Minibinder design against a Pedobacter DUF4142 protein

An arginine near the end of a helix marked this site on the DUF4142 domain-containing protein from Pedobacter. Its side chain offered both a positive charge and a long hydrocarbon stem, amid a mixture of polar and nonpolar neighbours. All structures and effects on binding described here were computed, and none of the binders was made or assayed.

Target sequence: MVYQIMHLFQRHPITLLLLGMLLSACHKEDPTGYDMPVSTFAEVVVRKNVYQIALAQEMELLQHDDNLFTLAAKRKRQSEEFIREISNATSTPENVNNLTLHEEDKSRIMELRTLPGADYREGLITLLMDADQELIALHVKASSSTGVADESIRNWAAGKLPLLKENLNEVQQIK

Starting binder, 65 residues: SAVAKLGSMSKRELRRRLRARFRELQAELEAIDAASDDDDDEDARRERRRILVDMRMIKEYLDSD

The predicted pose of the binder on its target:
Amino acid sequence: MVYQIMHLFQRHPITLLLLGMLLSACHKEDPTGYDMPVSTFAEVVVRKNVYQIALAQEMELLQHDDNLFTLAAKRKRQSEEFIREISNATSTPENVNNLTLHEEDKSRIMELRTLPGADYREGLITLLMDADQELIALHVKASSSTGVADESIRNWAAGKLPLLKENLNEVQQIK
Amino acid sequence: SAVAKLGSMSKRELRRRLRARFRELQAELEAIDAASDDDDDEDARRERRRILVDMRMIKEYLDSD
């Protein structure tokens, strides 16, 4: 029938497999409070950056010597890069090609469009600062101990924080 | 100021204000066209383009209801 020692090892690969699974489970079961799914984070990053592109397009409508106008191309390029990078990292190319504004974001821009002259510009600055602060908060949460379980995505989120904080600072200095 | 209340407006009030803004933009466009037939006026061309973009976005929003 079977050699007791050699066939025991062949007949009990489940023991080695279970031990390997336990070691993997221990590493995977390390105390983590990660509660942000990768797909949720990616979707929100894309939505927030589609909004940033729409805001940059509003900045492009200002006079060419306006400080907001001068920032528009840089912001638009940065937001396009955010969308590209997160889509590549999460393999979500369908969402990258859809630049449709979310209804809440569209409504904020449409409220902005009800404002005349200087009130429009002041409103645009407010929307830019709010959008920048929301992205910073998102990236802080995603990179935290309660954020995204995927370490490479946490590192990406944290790595973007200096740029996002620079963006907020630049708008805060505009008057 | 009106800026401090962005995001608090009801949908009905927003649509009412957008319809009023659209009419204002129509009048501005007509005034620019009446004052300048000269395609060399870069400021008028930029202002006309801005107005047309605004009107299009307002109309699309109002129509999408």

The arginine was target R113, which began in a salt bridge with D54 on the binder's second helix. The binder's first helix lay along target M110, E111 and T114, and its N-terminal loop reached toward target G123 and L127. Each step mutated the binder and was judged against the incumbent, the best design up to that point.

Step 1. L6->M + L18->F was expected to hurt badly. Binder L6, in the loop, had rested against target E111, G123 and L127, while L18, in the first helix, had met target M110 and T114. The variant could not be placed reliably on the target. Both replacements were hydrophobic, so shape may have been the problem, but the two effects could not be separated.

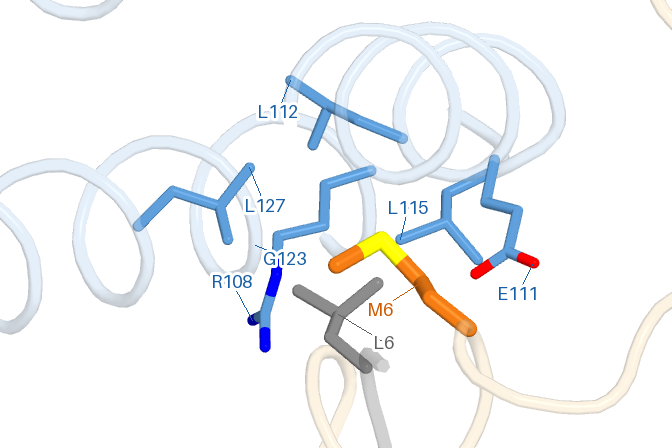
L6->M near target E111, G123 and L127, with the old side chain in gray, the new one in orange and target residues in blue. Here and below, any dashes link polar atoms that lie close in one sampled model; the text follows the consensus of the predictions, so the two can differ.

Step 2. The prediction for M9->K + R17->H was that it would hurt severely. Binder M9, in the loop, had touched target E111 and hydrogen-bonded to it through the backbone, and R17, in the first helix, had lain against target T114. No dependable arrangement of the complex emerged, leaving no new contacts to explain the loss. The starting design remained the incumbent.

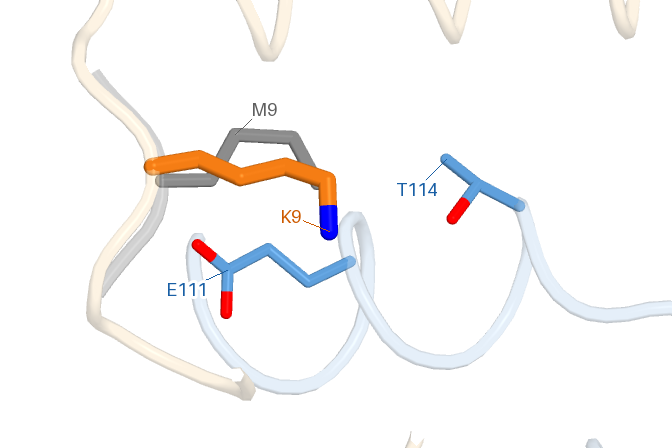
M9->K beside target E111 and T114.

Step 3. D54->F was expected to help, and it was carried forward. The binder's second helix gave up its salt bridge to target R113, and the new ring settled against target L61 and Y120. Covering these side chains was probably worth more than the ion pair. Elsewhere, binder S8 and E47 gained hydrogen bonds to target E111 and Q63, and binder L18 reached target R113, while binder V3 left target D119.

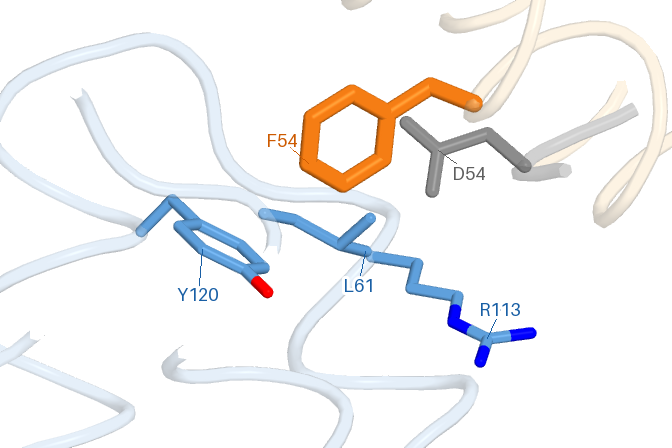
D54->F among target L61, R113 and Y120.

Step 4. R46->K + M57->D, both in the second helix, was also expected to help, and this variant became the incumbent. Binder R46 had made no consistent contact, whereas the lysine lay against target Q63 and H64. Binder M57 had touched target L61 and R113; the aspartate left L61 but formed a salt bridge with R113, restoring an acidic partner one turn from F54. Binder R21 gained a hydrogen bond to the backbone of target R113, and binder L14 and V53 reached target S107 and L61, respectively. The contacts that binder S8, L18 and E47 had just gained disappeared. Neither mutation could be credited alone.

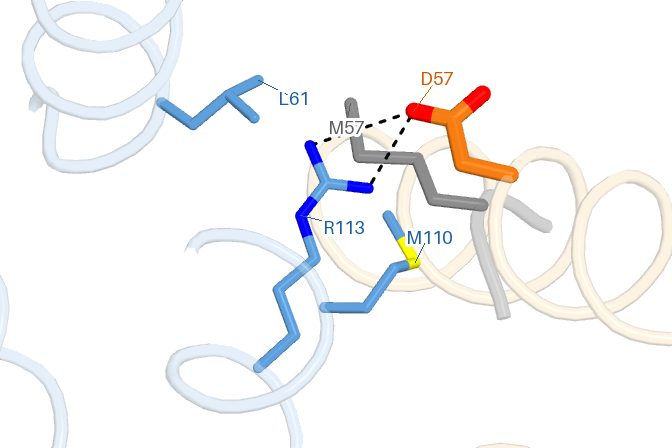
M57->D near target L61, M110 and R113.

Step 5. M9->L was expected to make little difference and was not kept. Leucine leaned on target E111 just as methionine had, suggesting that this binder loop position could use either nonpolar side chain.

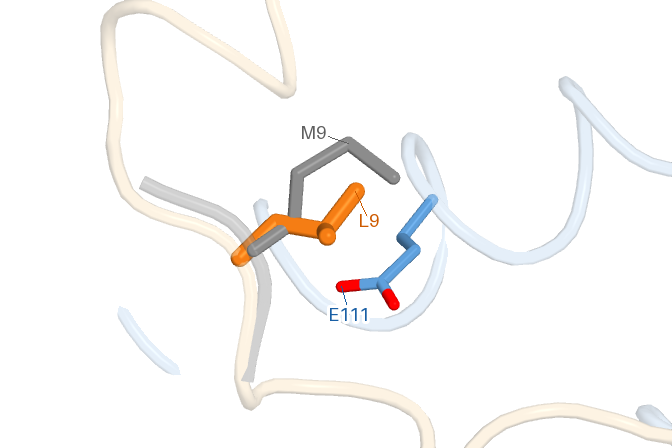
M9->L next to target E111.

Step 6. With R49->Y + R50->I, predicted binding stayed about level, and the incumbent stood. In the second helix, binder R49 had only grazed target L61 and Q63, and tyrosine found no lasting partner. Isoleucine preserved the contact between binder position 50 and target L61, so the arginine had perhaps served mainly through its stem. Binder K46 exchanged its contact with target Q63 for a hydrogen bond to the backbone of target L62, while binder V53 and D57 lost some packing.

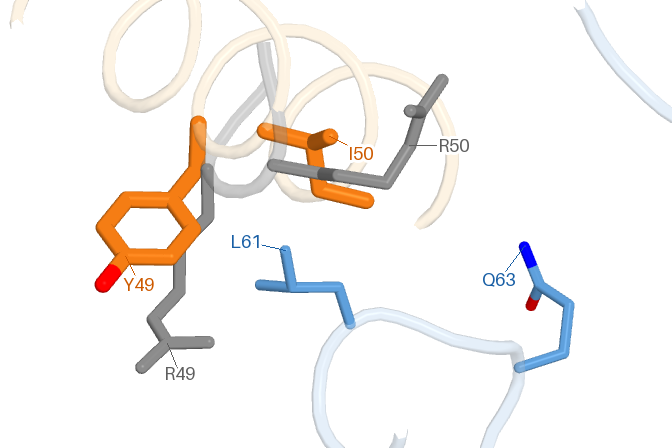
R49->Y + R50->I beside target L61 and Q63.

Step 7. R21->E was expected to hurt greatly. From the first helix, binder R21 had hydrogen-bonded to the backbone of target R113 and rested against target T114. Glutamate merely brushed R113. It was shorter and could not donate a hydrogen bond to a backbone carbonyl, which probably explained why the nearby positive charge did not rescue it.

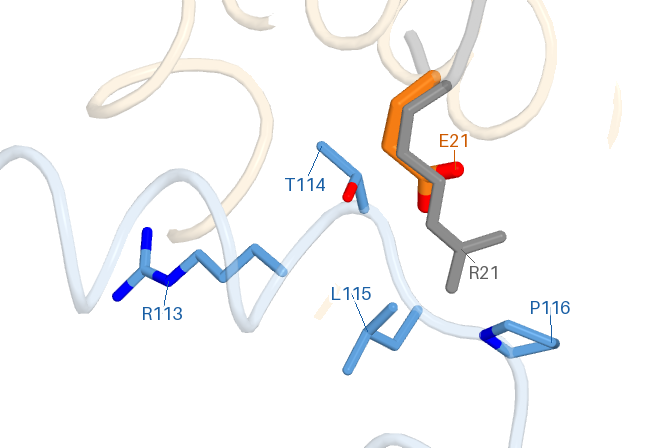
R21->E near target R113, T114, L115 and P116.

Step 8. L18->Q was expected neither to help nor to hurt appreciably, so leucine stayed. Glutamine kept the contact with target M110 and added a hydrogen bond to its backbone, but left target T114. Binder Y61 lost target K106 and S107, and binder D57 lost its packing against target R113. The new hydrogen bond may have offset these losses.

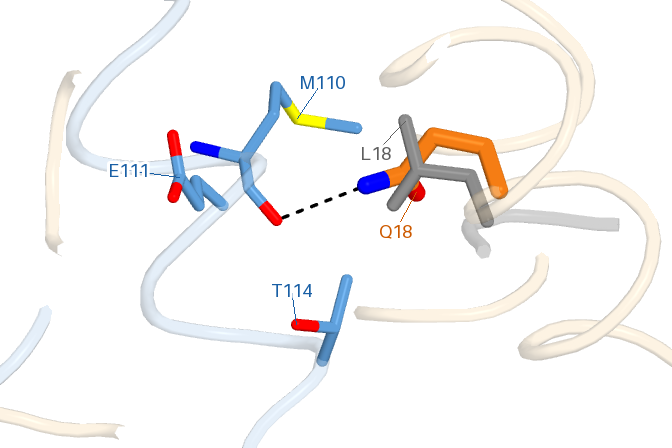
L18->Q near target M110, E111 and T114.

Step 9. A large penalty came with L14->E, which was expected to hurt. In the first helix, binder L14 had nestled against target S107, M110 and E111. Glutamate hydrogen-bonded to S107 but lost M110 and put a negative charge close to that of E111. Repulsion and lost nonpolar contact probably outweighed the new bond. Binder L6 also parted from target L112, and binder Y61 lost its hydrogen bond to target S107.

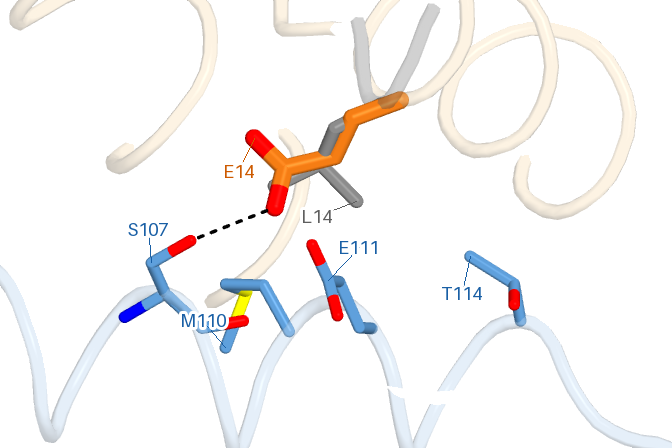
L14->E among target S107, M110, E111 and T114.

Step 10. L14->Y was likewise expected to hurt heavily. With tyrosine replacing the leucine against target S107, M110 and E111, the binder had no trustworthy modelled position. Since tyrosine added no charge, the result suggested that this spot was selective for size and shape as well.

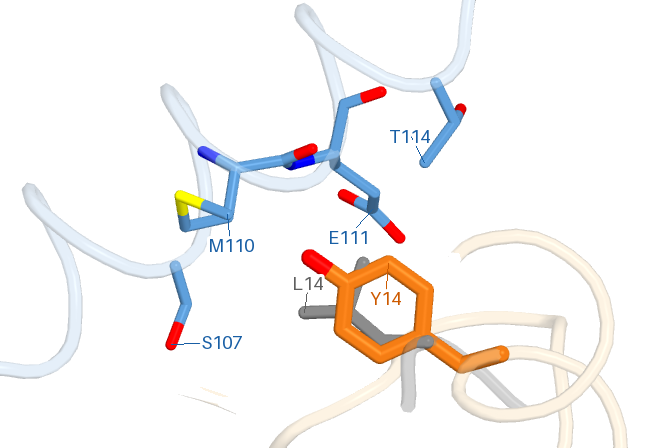
L14->Y among target S107, M110, E111 and T114.

Step 11. L6->H + Y61->V was expected to hurt and was discarded. Binder L6 had fitted against target E111, L112, G123 and L127, but histidine held none of them. The loop loosened around it: binder V3 left target E122 and G123, and binder G7 lost its backbone hydrogen bond to target E111. In the second helix, valine kept target M110 but lacked the tyrosine's reach to target K106 and its hydroxyl for target S107. Either mutation could have been responsible.

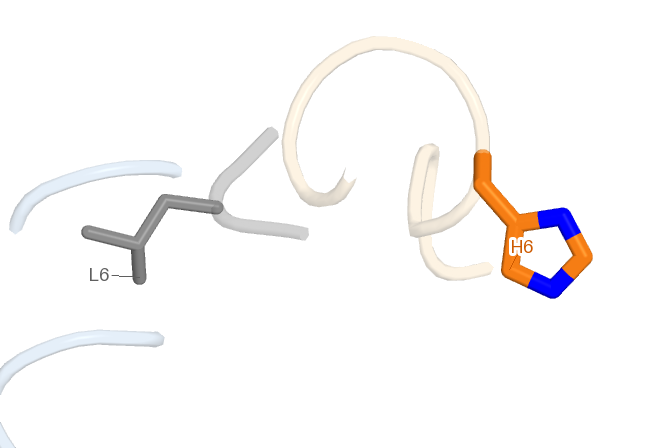
L6->H, with the old binder laid onto the new pose and no target residue near enough to draw.

Step 12. L18->I was expected to hurt. Isoleucine kept target M110 but lost target T114; binder I58 gained M110, and binder Y61 lost its hydrogen bond to target S107. Glutamine had suffered both losses without a net penalty, so those alone did not explain the result. Isoleucine offered no compensating hydrogen bond, and its branch close to the backbone may have suited the helix less well.

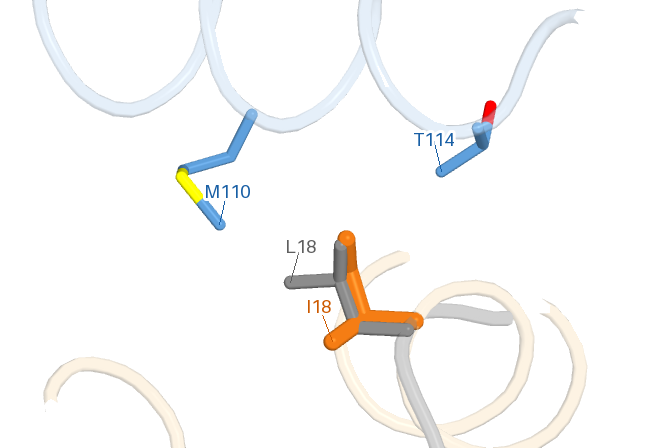
L18->I beside target M110 and T114.

Step 13. The pair K46->H + F54->V was expected to hurt. Histidine retained target H64 but not Q63. Binder F54 had by now been touching target L61, R113 and Y120, of which valine reached only R113. Binder R21 also left target T114, and binder V53 left target L61. Thinner coverage by the second helix was a plausible cause, with each mutation's share unknown.

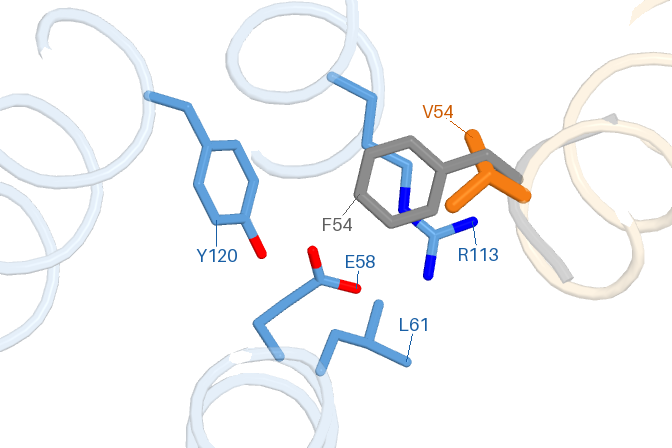
F54->V near target E58, L61, R113 and Y120.

Step 14. R21->M + K46->A was expected to hurt markedly. Methionine lay against target R113 and T114 but could not reproduce the arginine's hydrogen bond to the target backbone. Alanine lost target Q63 and H64, and binder R50 came away from target L61. The outcome fitted a need for a hydrogen-bond donor at binder position 21, although the shortened side chain at 46 could also have accounted for it.

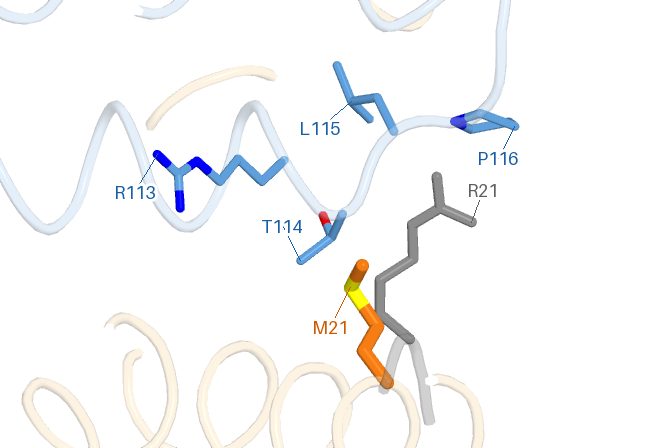
R21->M near target R113, T114, L115 and P116.

Step 15. R21->E + D43->M was expected to hurt by a wide margin. Glutamate again gave up the backbone hydrogen bond and target T114, scarcely reaching target R113. In the second helix, methionine touched target H64 as aspartate had, and elsewhere binder L6 lost target L112. R21->E alone had carried a large predicted cost, so this step revealed little about D43->M beyond its failure to compensate.

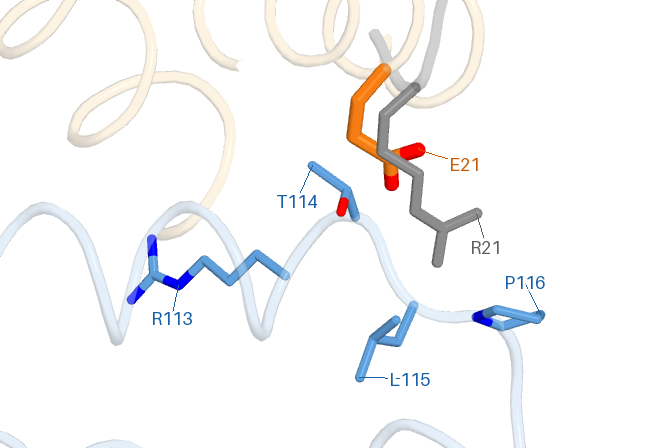
R21->E alongside target R113, T114, L115 and P116.

Step 16. For V3->Q + L14->D, the expectation was that it would hurt sharply. Binder V3, in the loop, had sat against target D119, E122 and G123. The variant's placement was too uncertain to read contacts from. Aspartate at binder position 14 may have met the same repulsion from target E111 as glutamate, but the effect of V3->Q remained unresolved.

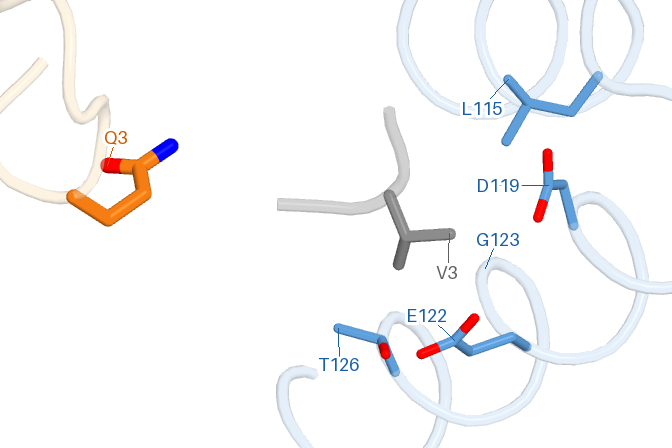
V3->Q near target L115, D119, E122, G123 and T126, with the variant laid onto the earlier design's pose.

Step 17. V53->D + F54->Q was expected to hurt substantially. Both second-helix residues had covered target L61. Aspartate lost that contact, while glutamine kept it but let go of target R113 and Y120. Binder L14, R21 and K46 each shed contact too, and binder D65 came near the like charge of target E103. Two polar side chains were probably a poor match for this largely nonpolar patch.

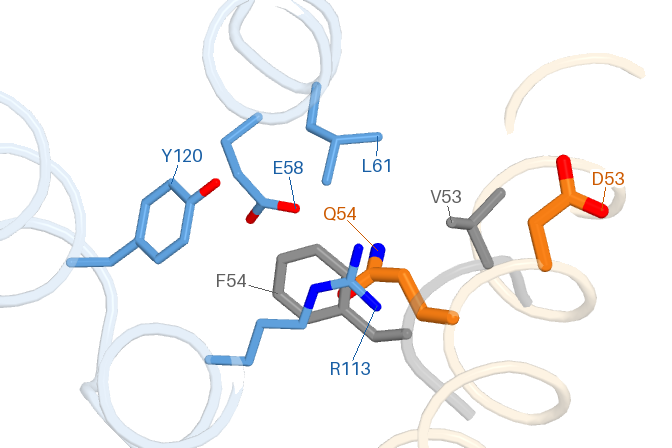
V53->D + F54->Q near target E58, L61, R113 and Y120.

Step 18. L18->V + D57->V was expected to hurt a great deal. Valine at binder position 18, branched like isoleucine, kept target M110 and lost T114. Valine at 57 still touched target R113 but could form no salt bridge. Binder R21 lost its hydrogen bond to the target backbone, and binder R50 and V53 left target L61. Both helices seemed less well seated, though neither mutation was tried alone.

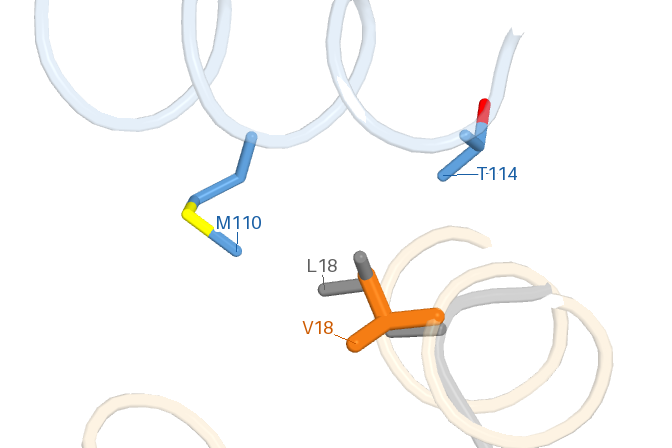
L18->V beside target M110 and T114.

Step 19. K5->N + F54->L was expected to hurt considerably and was not kept. In the binder loop, lysine and asparagine alike only skimmed target E111. Leucine held target R113 but lost L61 and Y120, and binder K46 left target Q63. The contacts pointed toward the missing ring, although a contribution from K5->N could not be excluded.

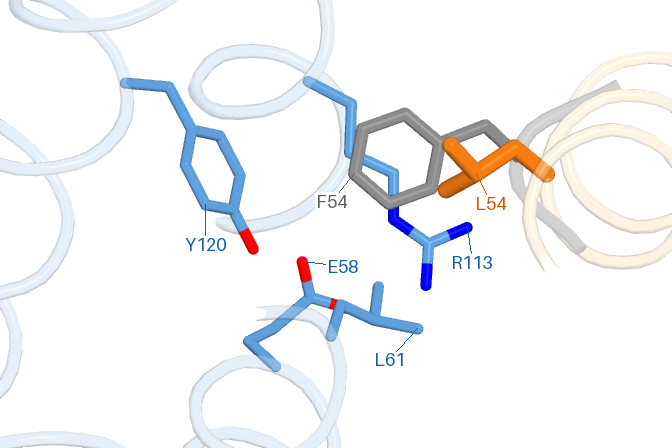
F54->L near target E58, L61, R113 and Y120.

The best design overall was the incumbent from step 4, carrying R46->K + F at position 54 + D at position 57. It had a confidently modelled interface and was predicted to bind far better than the start.

Final binder: SAVAKLGSMSKRELRRRLRARFRELQAELEAIDAASDDDDDEDARKERRRILVFMRDIKEYLDSD

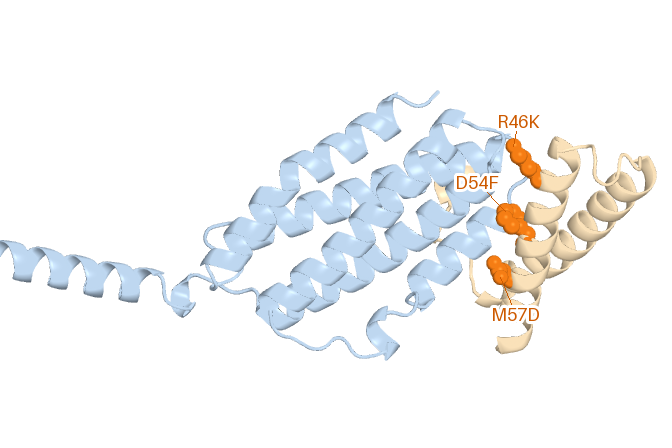
The whole final complex, with the target in pale blue, the binder in pale orange and side chains that differ from the start as orange spheres.

The predictions favored a binder that met target R113 in several ways: phenylalanine at binder position 54 against its side chain and target L61 and Y120, aspartate at 57 opposite its charge, and arginine at 21 donating a hydrogen bond to its backbone. D54->F was the only improvement isolated to one mutation. Aspartate at 57 was favored together with lysine at 46, which faced target Q63 and H64.

Along target M110 and E111, the predictions favored leucine at binder position 14, and leucine or glutamine at 18. Binder L6, against target L112, G123 and L127, and binder Y61, against target K106, S107 and M110, looked worth preserving, though both were changed only in pairs. Binder position 9 accepted leucine, and 49 and 50 together accepted tyrosine and isoleucine.

The predictions disfavored an acid or a bulky ring at binder position 14, glutamate at 21, and side chains branched next to the backbone at 18. On the evidence of paired mutations, they also argued against smaller or polar replacements for binder F54 and against putting a charge at binder position 53, next to target L61.